# Interface determinants of a nanobody against a 3-oxoacyl-ACP reductase

## The target and its site

The target is a 3-oxoacyl-ACP reductase from Hyphomicrobiales, a member of an enzyme family that carries out a reduction step in fatty acid synthesis; the chain studied may be one domain of the full protein. The binder is a nanobody of 126 residues. Residues of both are numbered sequentially along the chains shown, so the binder's numbers do not follow an antibody numbering scheme.

Target sequence: MDSASSFNNKVVLITGAARGIGKATAIEFAKNNAKVIAVSRTKNDLLELQSQFPKNIEVWNFDITGDEFFAKMESLDRLDICINNAGVNKPKLIEDVDDATLDLMLDLNIRATFRTSKIAVKLMKKINQGVIINVTSQMGHVGSPSRTVYCLTKHAVEGLTKALAVEVAPSNIRVCSIAPTFADTPMTKPMFKDENFKNFVYGMIPMQKLVDVQDIVDGILYLCSPKAKMITGTSLLIDGGWTAH

Starting binder sequence: QVQLVESGGGLVQAGDSLRLSCAASGRVFGLIGEGWFRQALGKEREFVAVIEKKDGKTYYTDSVKGRFTISRDNAKNTVYLQMNSLKPEDTAVYYCARLSWDDEDDSVIGQLEIYWGQGTQVTVSS

Folding the sequences together gives this model.
Amino acid sequence: MDSASSFNNKVVLITGAARGIGKATAIEFAKNNAKVIAVSRTKNDLLELQSQFPKNIEVWNFDITGDEFFAKMESLDRLDICINNAGVNKPKLIEDVDDATLDLMLDLNIRATFRTSKIAVKLMKKINQGVIINVTSQMGHVGSPSRTVYCLTKHAVEGLTKALAVEVAPSNIRVCSIAPTFADTPMTKPMFKDENFKNFVYGMIPMQKLVDVQDIVDGILYLCSPKAKMITGTSLLIDGGWTAH
Amino acid sequence: QVQLVESGGGLVQAGDSLRLSCAASGRVFGLIGEGWFRQALGKEREFVAVIEKKDGKTYYTDSVKGRFTISRDNAKNTVYLQMNSLKPEDTAVYYCARLSWDDEDDSVIGQLEIYWGQGTQVTVSS
């Protein structure tokens, strides 16, 4: 039974690839012999990533809301997997959200995701296969104070995921979302040794722990793998049970 | 932008009381709680008490339960720590804190962020 290199020679485009989920996802695909296109606005972080995997990672320093990014994406010969991970949140009470903040979040979280997906579908139809993963949030499924715009945009991408999945299924293209919750950090981990502090922080999380970045990466690779061939149009919540109760 | 200013520290004797105050200026969006930590000389900073933003529920580290009380004055944007029956082992620098989920950079999973004050010394002599 051959489990090695299930992504061998697959072309994978990842937005927001310089940090966090995007970076960890790029590394994992590169380790599985994929050809990764890592997209971000932060050039230095991309160069560090490329230095670790110079044969597997190609870096694209672009603003994903800009026409230069879309033109370069259209020039690709093939695309097998598209990970829409880039986004932004500006927490504010609704009365404090100015038009510039609203436009920023709509443009990056919704419009750029839509436009990227449109080009990805065009490329994937050429080869009659593909996977699109939209990294959303538990805020695509529930609300939270100070996150009205963020919840709006993440719910919109959940809607896009469903509609697009149904539309492109005849072309052997799958579209899913992955919806993570909050993570802990090395700085805050020691504080959780105090059970009373832990109870304060984890009150909303049935599993009584936060997610690791690797938990999300594992979900993404599974959804992109042949083992997920009948999984489309759905959202994988990785939230320790937060949204279930 | 957020500034937290502690006051009320000092030198007292075992059994005495002190009240710490923490006045805040600026806003922390996504605030989940406000509280106090302390750091004794040569030791790690440790949790003392927190009050939830949502419903005012309070949590305390075991060693201070029944002796310390945290409270909040929303009008003054101020959090208090009433410390009764002080012991020499309560000697530390006390830091005011505000806690929030930071998810402003969506390409990174959101995480717990803590905004700290400058600290106020509490010394309890035997």

All structures and outcomes below were computed, not measured: they are what a structure prediction model expects, and real binding may differ.

The modelled site on the target combined a greasy surface, formed by Phe182, Met191, Phe197, Phe200 and Val201 among others, with charged and polar groups at Arg19, Asn89, Asp96, Arg147 and Lys154. In the starting design, CDR3 supplied most of the contacts. Its Trp101 and Ile109 lay against hydrophobic target residues, while Asp103, Asp105 and Asp106 formed salt bridges with the target's Arg147, Arg19 and Lys154. CDR1 reached Pro91, Lys92 and Asp96, CDR2 lay over Phe200, and several framework residues touched the stretch from Asp194 to Phe200. Each step below was compared with the working design, meaning the best design so far.

## CDR1 at the Pro91 surface

The first step tested Phe29Tyr in CDR1. The predicted entry for this edit listed its effect on binding as favorable, and Tyr29 was carried forward. In the starting design, Phe29 of the binder packed on the target's Pro91 and Lys92. Tyr29 kept both contacts, extended to Leu93 and Ser146, and added a hydrogen bond to Asp96. The likely benefit is that tyrosine keeps the aromatic ring while adding a polar group beside a polar, charged part of the target.

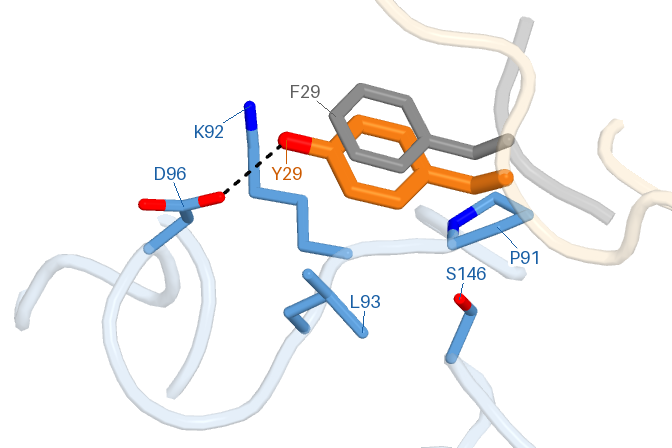
Close-up of Phe29Tyr with the target's Pro91, Lys92, Leu93, Asp96 and Ser146; the old side chain is gray, the new one orange and the target's residues blue. Each close-up shows one of several predicted models, with close polar atoms joined by dashes; a bond that most other predictions lack is treated as absent in the text.

## CDR2, the CDR3 pocket and the CDR1 glycine

The next step combined Glu52Asp in CDR2 with Ile109Leu in CDR3. With the pair engineered in, the target was predicted to find the binder a tighter partner, and both edits joined the working design. Asp52 still packed on the target's Phe200, as Glu52 had. Leu109 stayed in the hydrophobic pocket with Ile21, Ala183, Val211, Val213 and Ile216, exchanging a contact with Phe182 for one with Pro180. Leucine has the same size and greasiness as isoleucine but a different shape, which may have suited the pocket, though the gain cannot be divided between the two edits.

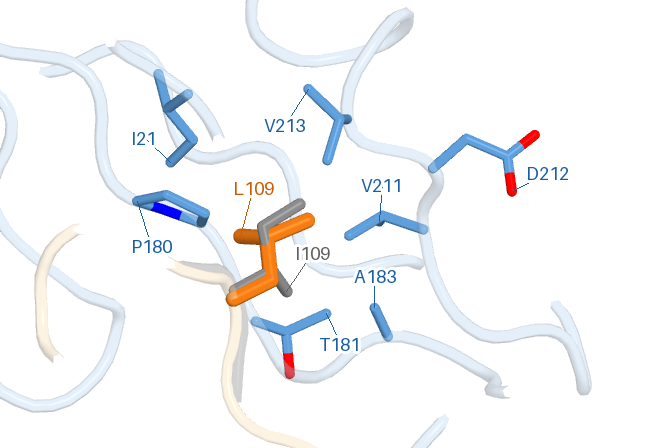
Close-up of Ile109Leu with the target's Ile21, Pro180, Thr181, Ala183, Val211, Asp212 and Val213.

Gly33Leu was then tried on its own, in CDR1. Its modelled effect on binding was strongly detrimental, and Gly33 was kept. The glycine had only grazed the target's Phe200, so little direct contact was at stake, and the leucine could not be placed with confidence. Glycine has no side chain, and a plausible reading is that this position lacked room for a bulky one.

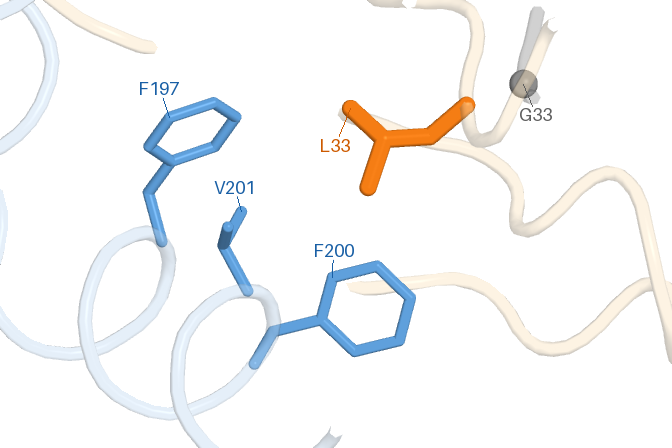
Close-up of Gly33Leu with the target's Phe197, Phe200 and Val201.

## The acidic stretch of CDR3

Asp105Leu, another single edit, replaced an acidic residue near the middle of CDR3. The predicted binding verdict with Leu105 in the binder was worsened, so Asp105 stayed. Asp105 had formed a salt bridge with the target's Arg19, whereas Leu105 made no lasting contact with the target. Elsewhere, the binder's Leu112 gained Phe192 and Leu109 lost Val211. The simplest inference is that an uncharged side chain left Arg19 without its partner.

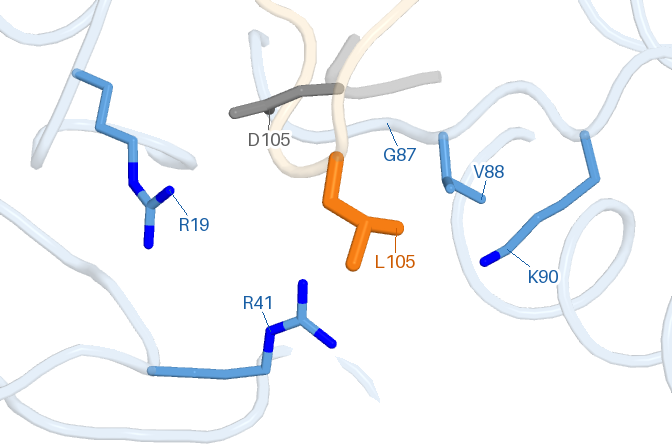
Close-up of Asp105Leu with the target's Arg19, Arg41, Gly87, Val88 and Lys90.

The following step joined Tyr29Phe/Asp52Glu/Ser100Ala/Gln111Arg, the first two of which restored residues of the starting design. Probably, the four edits left the binder holding the target less tightly, and none was kept. Phe29 retained Pro91, Lys92 and Ser146 but lost Leu93 and the hydrogen bond to Asp96. Glu52 still packed on Phe200 and Arg111 on Thr185, as their predecessors had, while residue 100 had no steady target contact in either form. Gly30 of the binder also lost its backbone hydrogen bond to Ser146, although Asp103 gained one to Asn89. The lost polar contacts in CDR1 may have contributed, but this step could not single out any one edit.

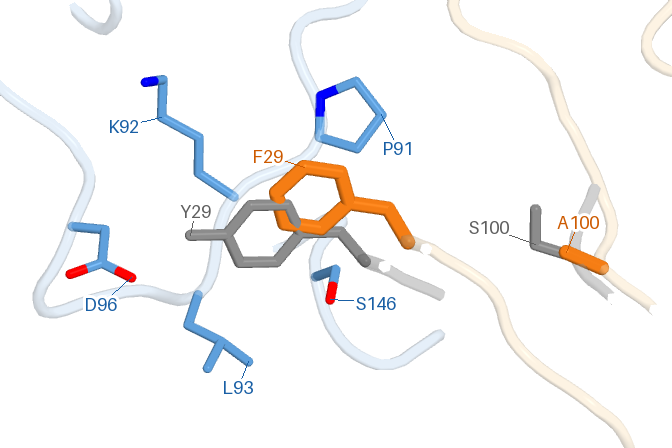
Close-up of Tyr29Phe and Ser100Ala with the target's Pro91, Lys92, Leu93, Asp96 and Ser146.

Asp103Glu/Ser107Arg came next, both in CDR3. The computed entry for this pair listed its effect on binding as unfavorable, and the working design was left as it was. Asp103 had hydrogen-bonded to the target's Asn89, bridged to Arg147 and packed on Phe182; Glu103 only packed on Asn89. Arg107 preserved the backbone-to-backbone hydrogen bond with Ile21 that Ser107 had made, but the neighboring salt bridge from Asp105 to Arg19 disappeared. Glutamate carries the same charge as aspartate on a longer side chain, so length may have mattered at position 103, although the arginine could equally have been responsible.

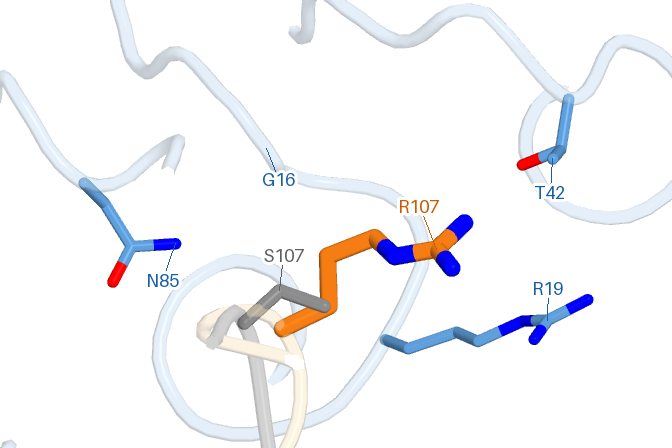
Close-up of Ser107Arg with the target's Gly16, Arg19, Thr42 and Asn85.

The next step paired Tyr29Gln in CDR1 with Asp105Tyr in CDR3. If both were engineered into this binder, the target was expected to find it a much looser partner, and neither was adopted. Gln29 still packed on Pro91 and Lys92, and its side chain hydrogen-bonded to the backbone of Leu93, but contact with Ser146 and the hydrogen bond to Asp96 were gone. Tyr105 merely skimmed Gly87 and made no salt bridge with Arg19. As with leucine at this position, the loss of negative charge opposite Arg19 probably hurt; how much the glutamine added is unknown.

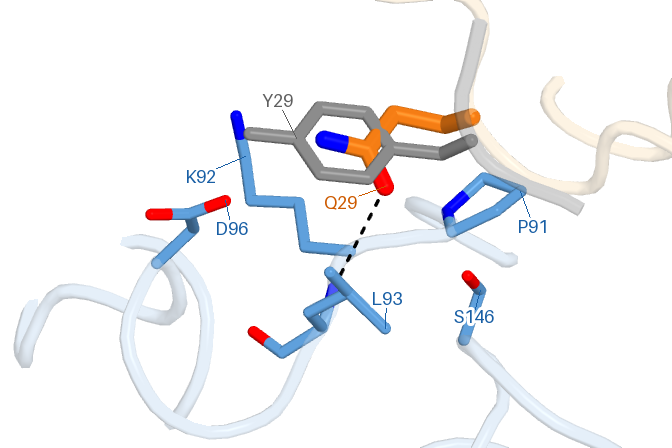
Close-up of Tyr29Gln with the target's Pro91, Lys92, Leu93, Asp96 and Ser146.

## CDR1 and the outer face of CDR2

Tyr29Pro/Gly33Asp placed two edits in CDR1. Their predicted effect on binding was severely detrimental, and the working design kept Tyr29 and Gly33. Neither new residue could be positioned reliably, so no new contacts can be compared with those of Tyr29 at Pro91, Lys92, Leu93, Ser146 and Asp96. Aspartate, like leucine, put a side chain where glycine had none, which may again have been poorly accommodated, but the proline was changed at the same time.

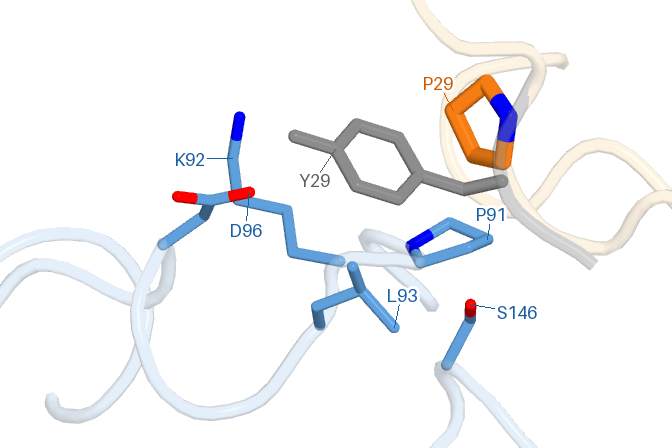
Close-up of Tyr29Pro, laid onto the pose of the earlier design, with the target's Pro91, Lys92, Leu93, Asp96 and Ser146.

Lys53Trp was a single edit in CDR2. The modelled binding verdict with Trp53 in the binder was steady, so Lys53 remained. The lysine had no steady contact with the target, whereas the tryptophan packed on Pro145. This added contact evidently brought no clear predicted gain, and the contacts alone do not show why.

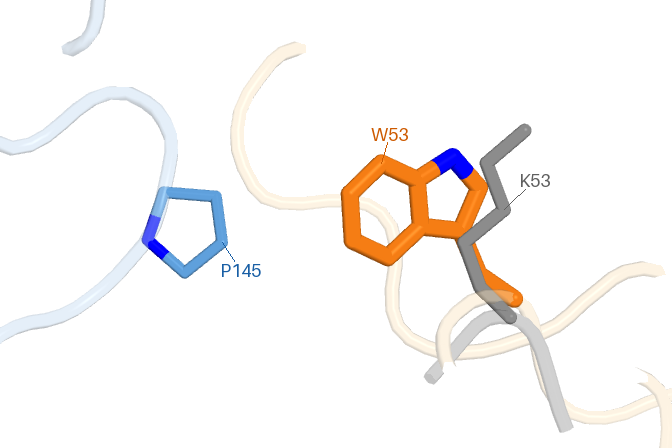
Close-up of Lys53Trp with the target's Pro145.

Tyr29Phe/Ser100Ala then appeared without the two companions from the earlier foursome. Probably, this pair left the binder holding the target just as tightly, and the working design did not change. Phe29 again lost Leu93 and the hydrogen bond to Asp96 while keeping Pro91, Lys92 and Ser146. Backbone hydrogen bonds from Gly30 to Ser146 and from Glu104 to Asn89 were lost, while Asp103 gained one to Asn89 and Ser107 gained a hydrogen bond to Arg19. These exchanges may have balanced out. By comparison, the poorer result of the foursome points toward Asp52Glu, Gln111Arg or their combination.

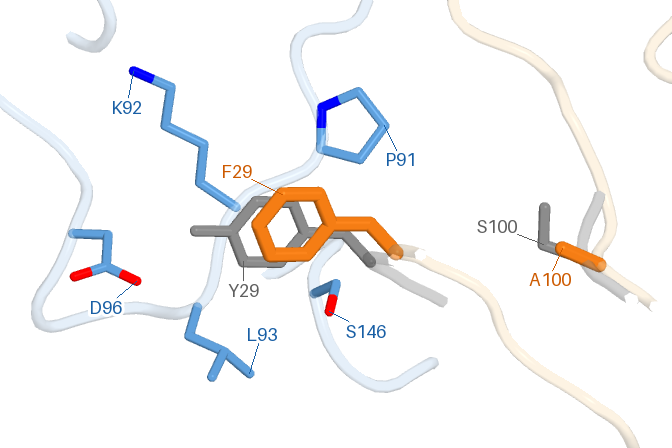
Close-up of Tyr29Phe and Ser100Ala with the target's Pro91, Lys92, Leu93, Asp96 and Ser146.

## Trp101 and the Phe200 surface

Ile32Leu/Trp101Phe changed one hydrophobic residue in CDR1 and another in CDR3. The predicted entry listed the effect on binding as unfavorable, and both original residues stayed. Leu32 packed on the target's Phe200 just as Ile32 had. Phe101 kept the backbone hydrogen bond to Arg147 and the packing on Phe182, but lost Val201 and Leu210. The smaller aromatic ring probably covered less of the hydrophobic surface, although a contribution from Ile32Leu cannot be excluded.

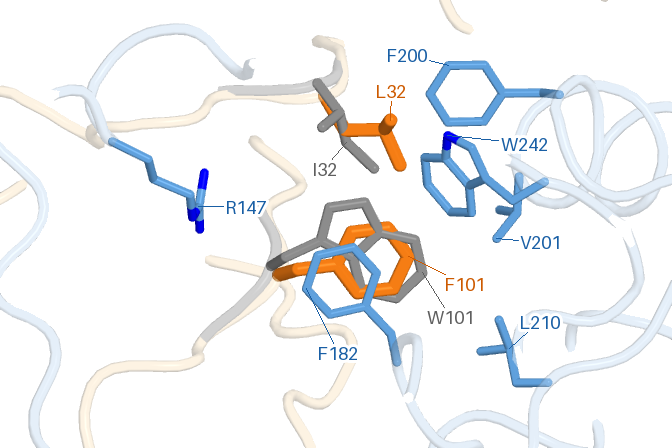
Close-up of Trp101Phe and Ile32Leu with the target's Arg147, Phe182, Phe200, Val201, Leu210 and Trp242.

A broader step changed four CDR3 residues: Trp101Val/Asp103Ser/Glu104Ser/Val108Leu. With all four engineered in, the target was predicted to find the binder a far looser partner, and none was carried forward. The model gave no dependable placement for any of the new side chains. At stake were the broad packing of Trp101, the links from Asp103 to Asn89 and Arg147, and the contacts of Glu104 with Asn89 and Pro91; Val108 had only brushed Arg19 and Gly20. Removing a large aromatic and two negative charges together plausibly weakened the interface, but the individual shares remain unknown.

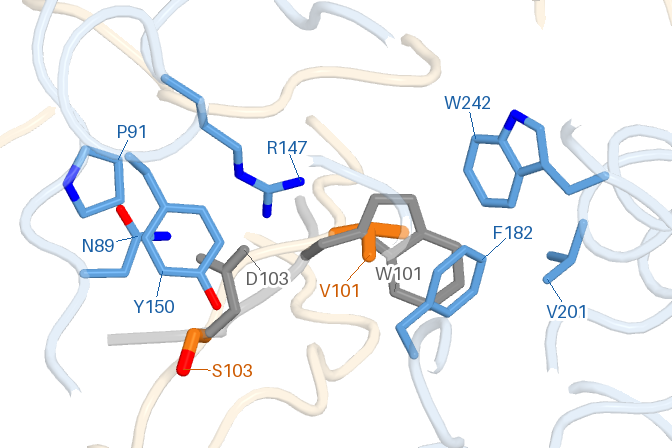
Close-up of Trp101Val and Asp103Ser with the target's Asn89, Pro91, Arg147, Tyr150, Phe182, Val201 and Trp242.

Ile32Tyr/Asp52Thr returned to the surface around Phe200. The modelled effect on binding was detrimental, and Ile32 and Asp52 were retained. Tyr32 actually gained contacts, packing on Val201 and Met204 as well as Phe200 and hydrogen-bonding through its side chain to the backbone of Phe200 and Val201. Thr52 still packed on Phe200. The listed contacts therefore do not explain the loss, and more contacts did not mean a better prediction.

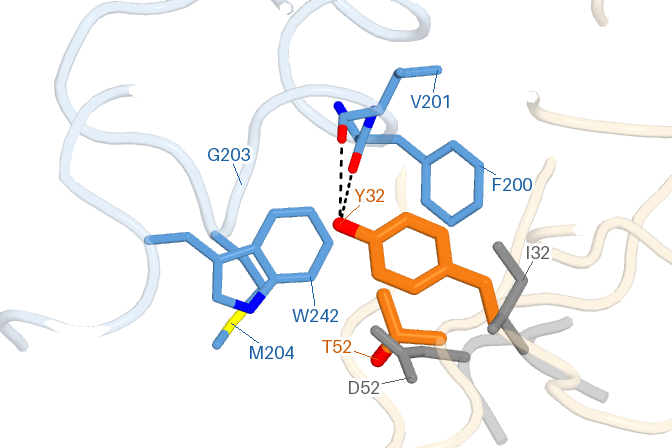
Close-up of Ile32Tyr and Asp52Thr with the target's Phe200, Val201, Gly203, Met204 and Trp242.

## The edges of the interface and Arg19

Tyr29Glu/Ile114Lys introduced a charge at each end of the binding surface. The predicted verdict with both in the binder was greatly worsened, and the working design stood. Glu29 packed on Pro91 and Lys92 and hydrogen-bonded to Ser146, but lay close to Asp96, which carries the same charge. Lys114 still packed on Met191, as Ile114 had. Repulsion between Glu29 and Asp96 is a reasonable partial explanation, with the cost of placing a charged lysine against Met191 left unresolved.

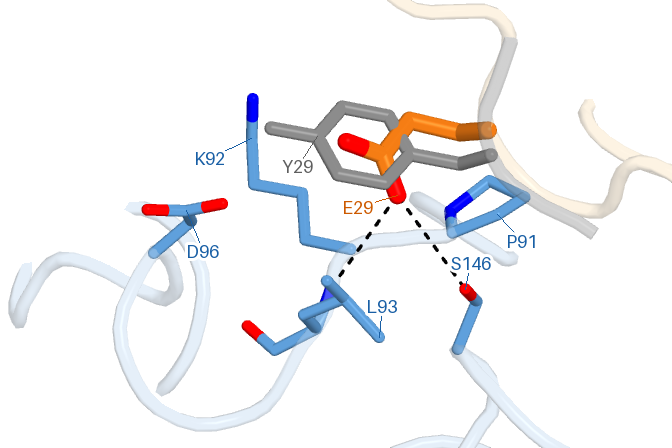
Close-up of Tyr29Glu with the target's Pro91, Lys92, Leu93, Asp96 and Ser146.

Arg27Gln/Lys53Glu/Val108Ile/Gln111Ser spread four edits across the three CDRs. Probably, they left the binder holding the target more tightly, and all four entered the working design. Gln27 gave up the salt bridge that Arg27 had made with Asp96 and only touched the edges of Leu93 and Asp96. Glu53, like Lys53, had no steady contact, and Ser111 made only glancing contact where Gln111 had packed on Thr185. Ile108, however, packed on Arg19 and Gly20, which Val108 had only brushed, and Leu112 gained Phe192. The slightly larger hydrophobic side chain at 108 may have helped, but no single edit can claim the gain.

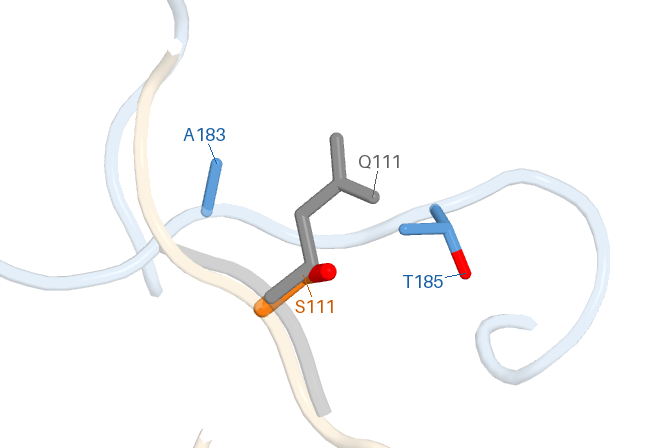
Close-up of Gln111Ser with the target's Ala183 and Thr185.

Asp105Leu was tested again, now in this updated design. The computed entry listed its effect on binding as strongly unfavorable, so Asp105 was kept once more. Leu105 only skimmed Gly87 and Val88, and the salt bridge to Arg19 was lost. Glu104 shifted its packing from Pro91 to Tyr150, where it also formed a hydrogen bond, while Asp103 lost Phe182 and gained packing on Asn89. As before, the missing negative charge is the likeliest reason, and the new contacts nearby did not make up for it.

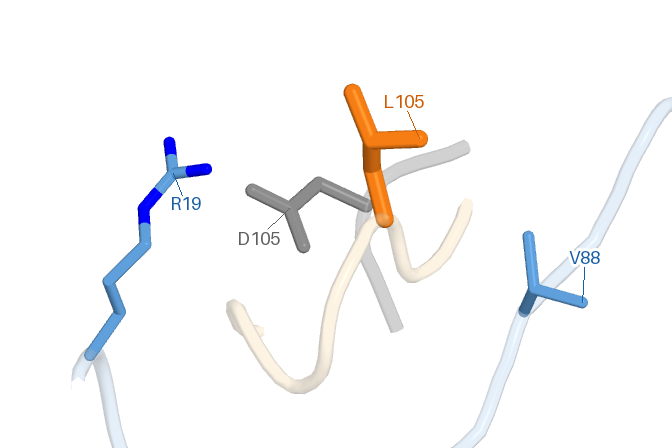
Close-up of Asp105Leu with the target's Arg19 and Val88.

## The final complex

The best design overall was therefore the one carrying Arg27Gln, Phe29Tyr, Glu52Asp, Lys53Glu, Val108Ile, Ile109Leu and Gln111Ser. It was predicted to bind far better than the starting design, through a confidently modelled interface.

Final binder sequence: QVQLVESGGGLVQAGDSLRLSCAASGQVYGLIGEGWFRQALGKEREFVAVIDEKDGKTYYTDSVKGRFTISRDNAKNTVYLQMNSLKPEDTAVYYCARLSWDDEDDSILGSLEIYWGQGTQVTVSS

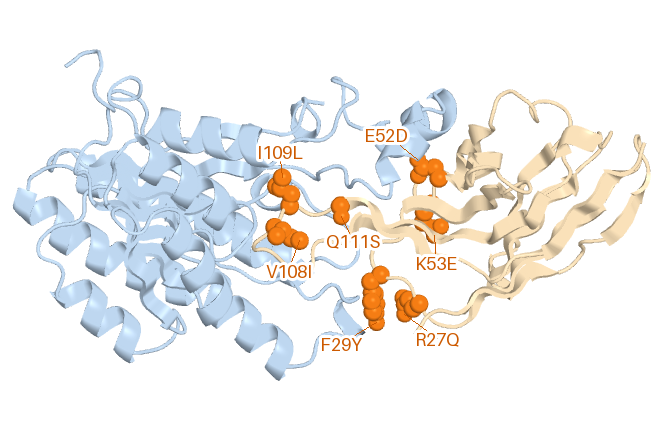
The whole final complex, with the target in pale blue, the binder in pale orange and the side chains that differ from the start shown as orange spheres.

## What this target wants from a binder

The predictions most clearly favor an acidic residue at binder position 105, facing the target's Arg19. Leucine there was unfavorable in two different backgrounds, and tyrosine was part of another poor combination. Asp103, which engages Asn89 and Arg147, also looks worth keeping, though its replacements were always tested alongside other edits. Asp106 bridges to Lys154 in the final model but was never varied.

Around this charged stretch, the target favors well-fitted hydrophobic groups. A large aromatic at 101 suits the surface formed by Phe182, Val201 and Leu210, and leucine at 109 and isoleucine at 108 both belong to favorable combinations. Ile32 is best left alone on present evidence, since neither leucine nor tyrosine came with an improvement.

At position 29, an aromatic side chain suits Pro91 and Lys92. Tyrosine improved on phenylalanine when tested alone, yet returning to phenylalanine together with Ser100Ala was neutral, so the value of its hydroxyl group is uncertain. Glutamine, proline and glutamate all appeared in much poorer combinations, and a negative charge near Asp96 is best avoided. Position 33 should remain glycine: leucine alone was strongly unfavorable, and aspartate fared no better in company.

Finally, contacts are an imperfect guide. Trp53 gained one without a clear benefit, Tyr32 gained several in a losing pair, and the salt bridge of Arg27 was given up within a favorable set. The predictions favor protecting the charge pairing at Arg19 and the hydrophobic core before adding contacts at the rim.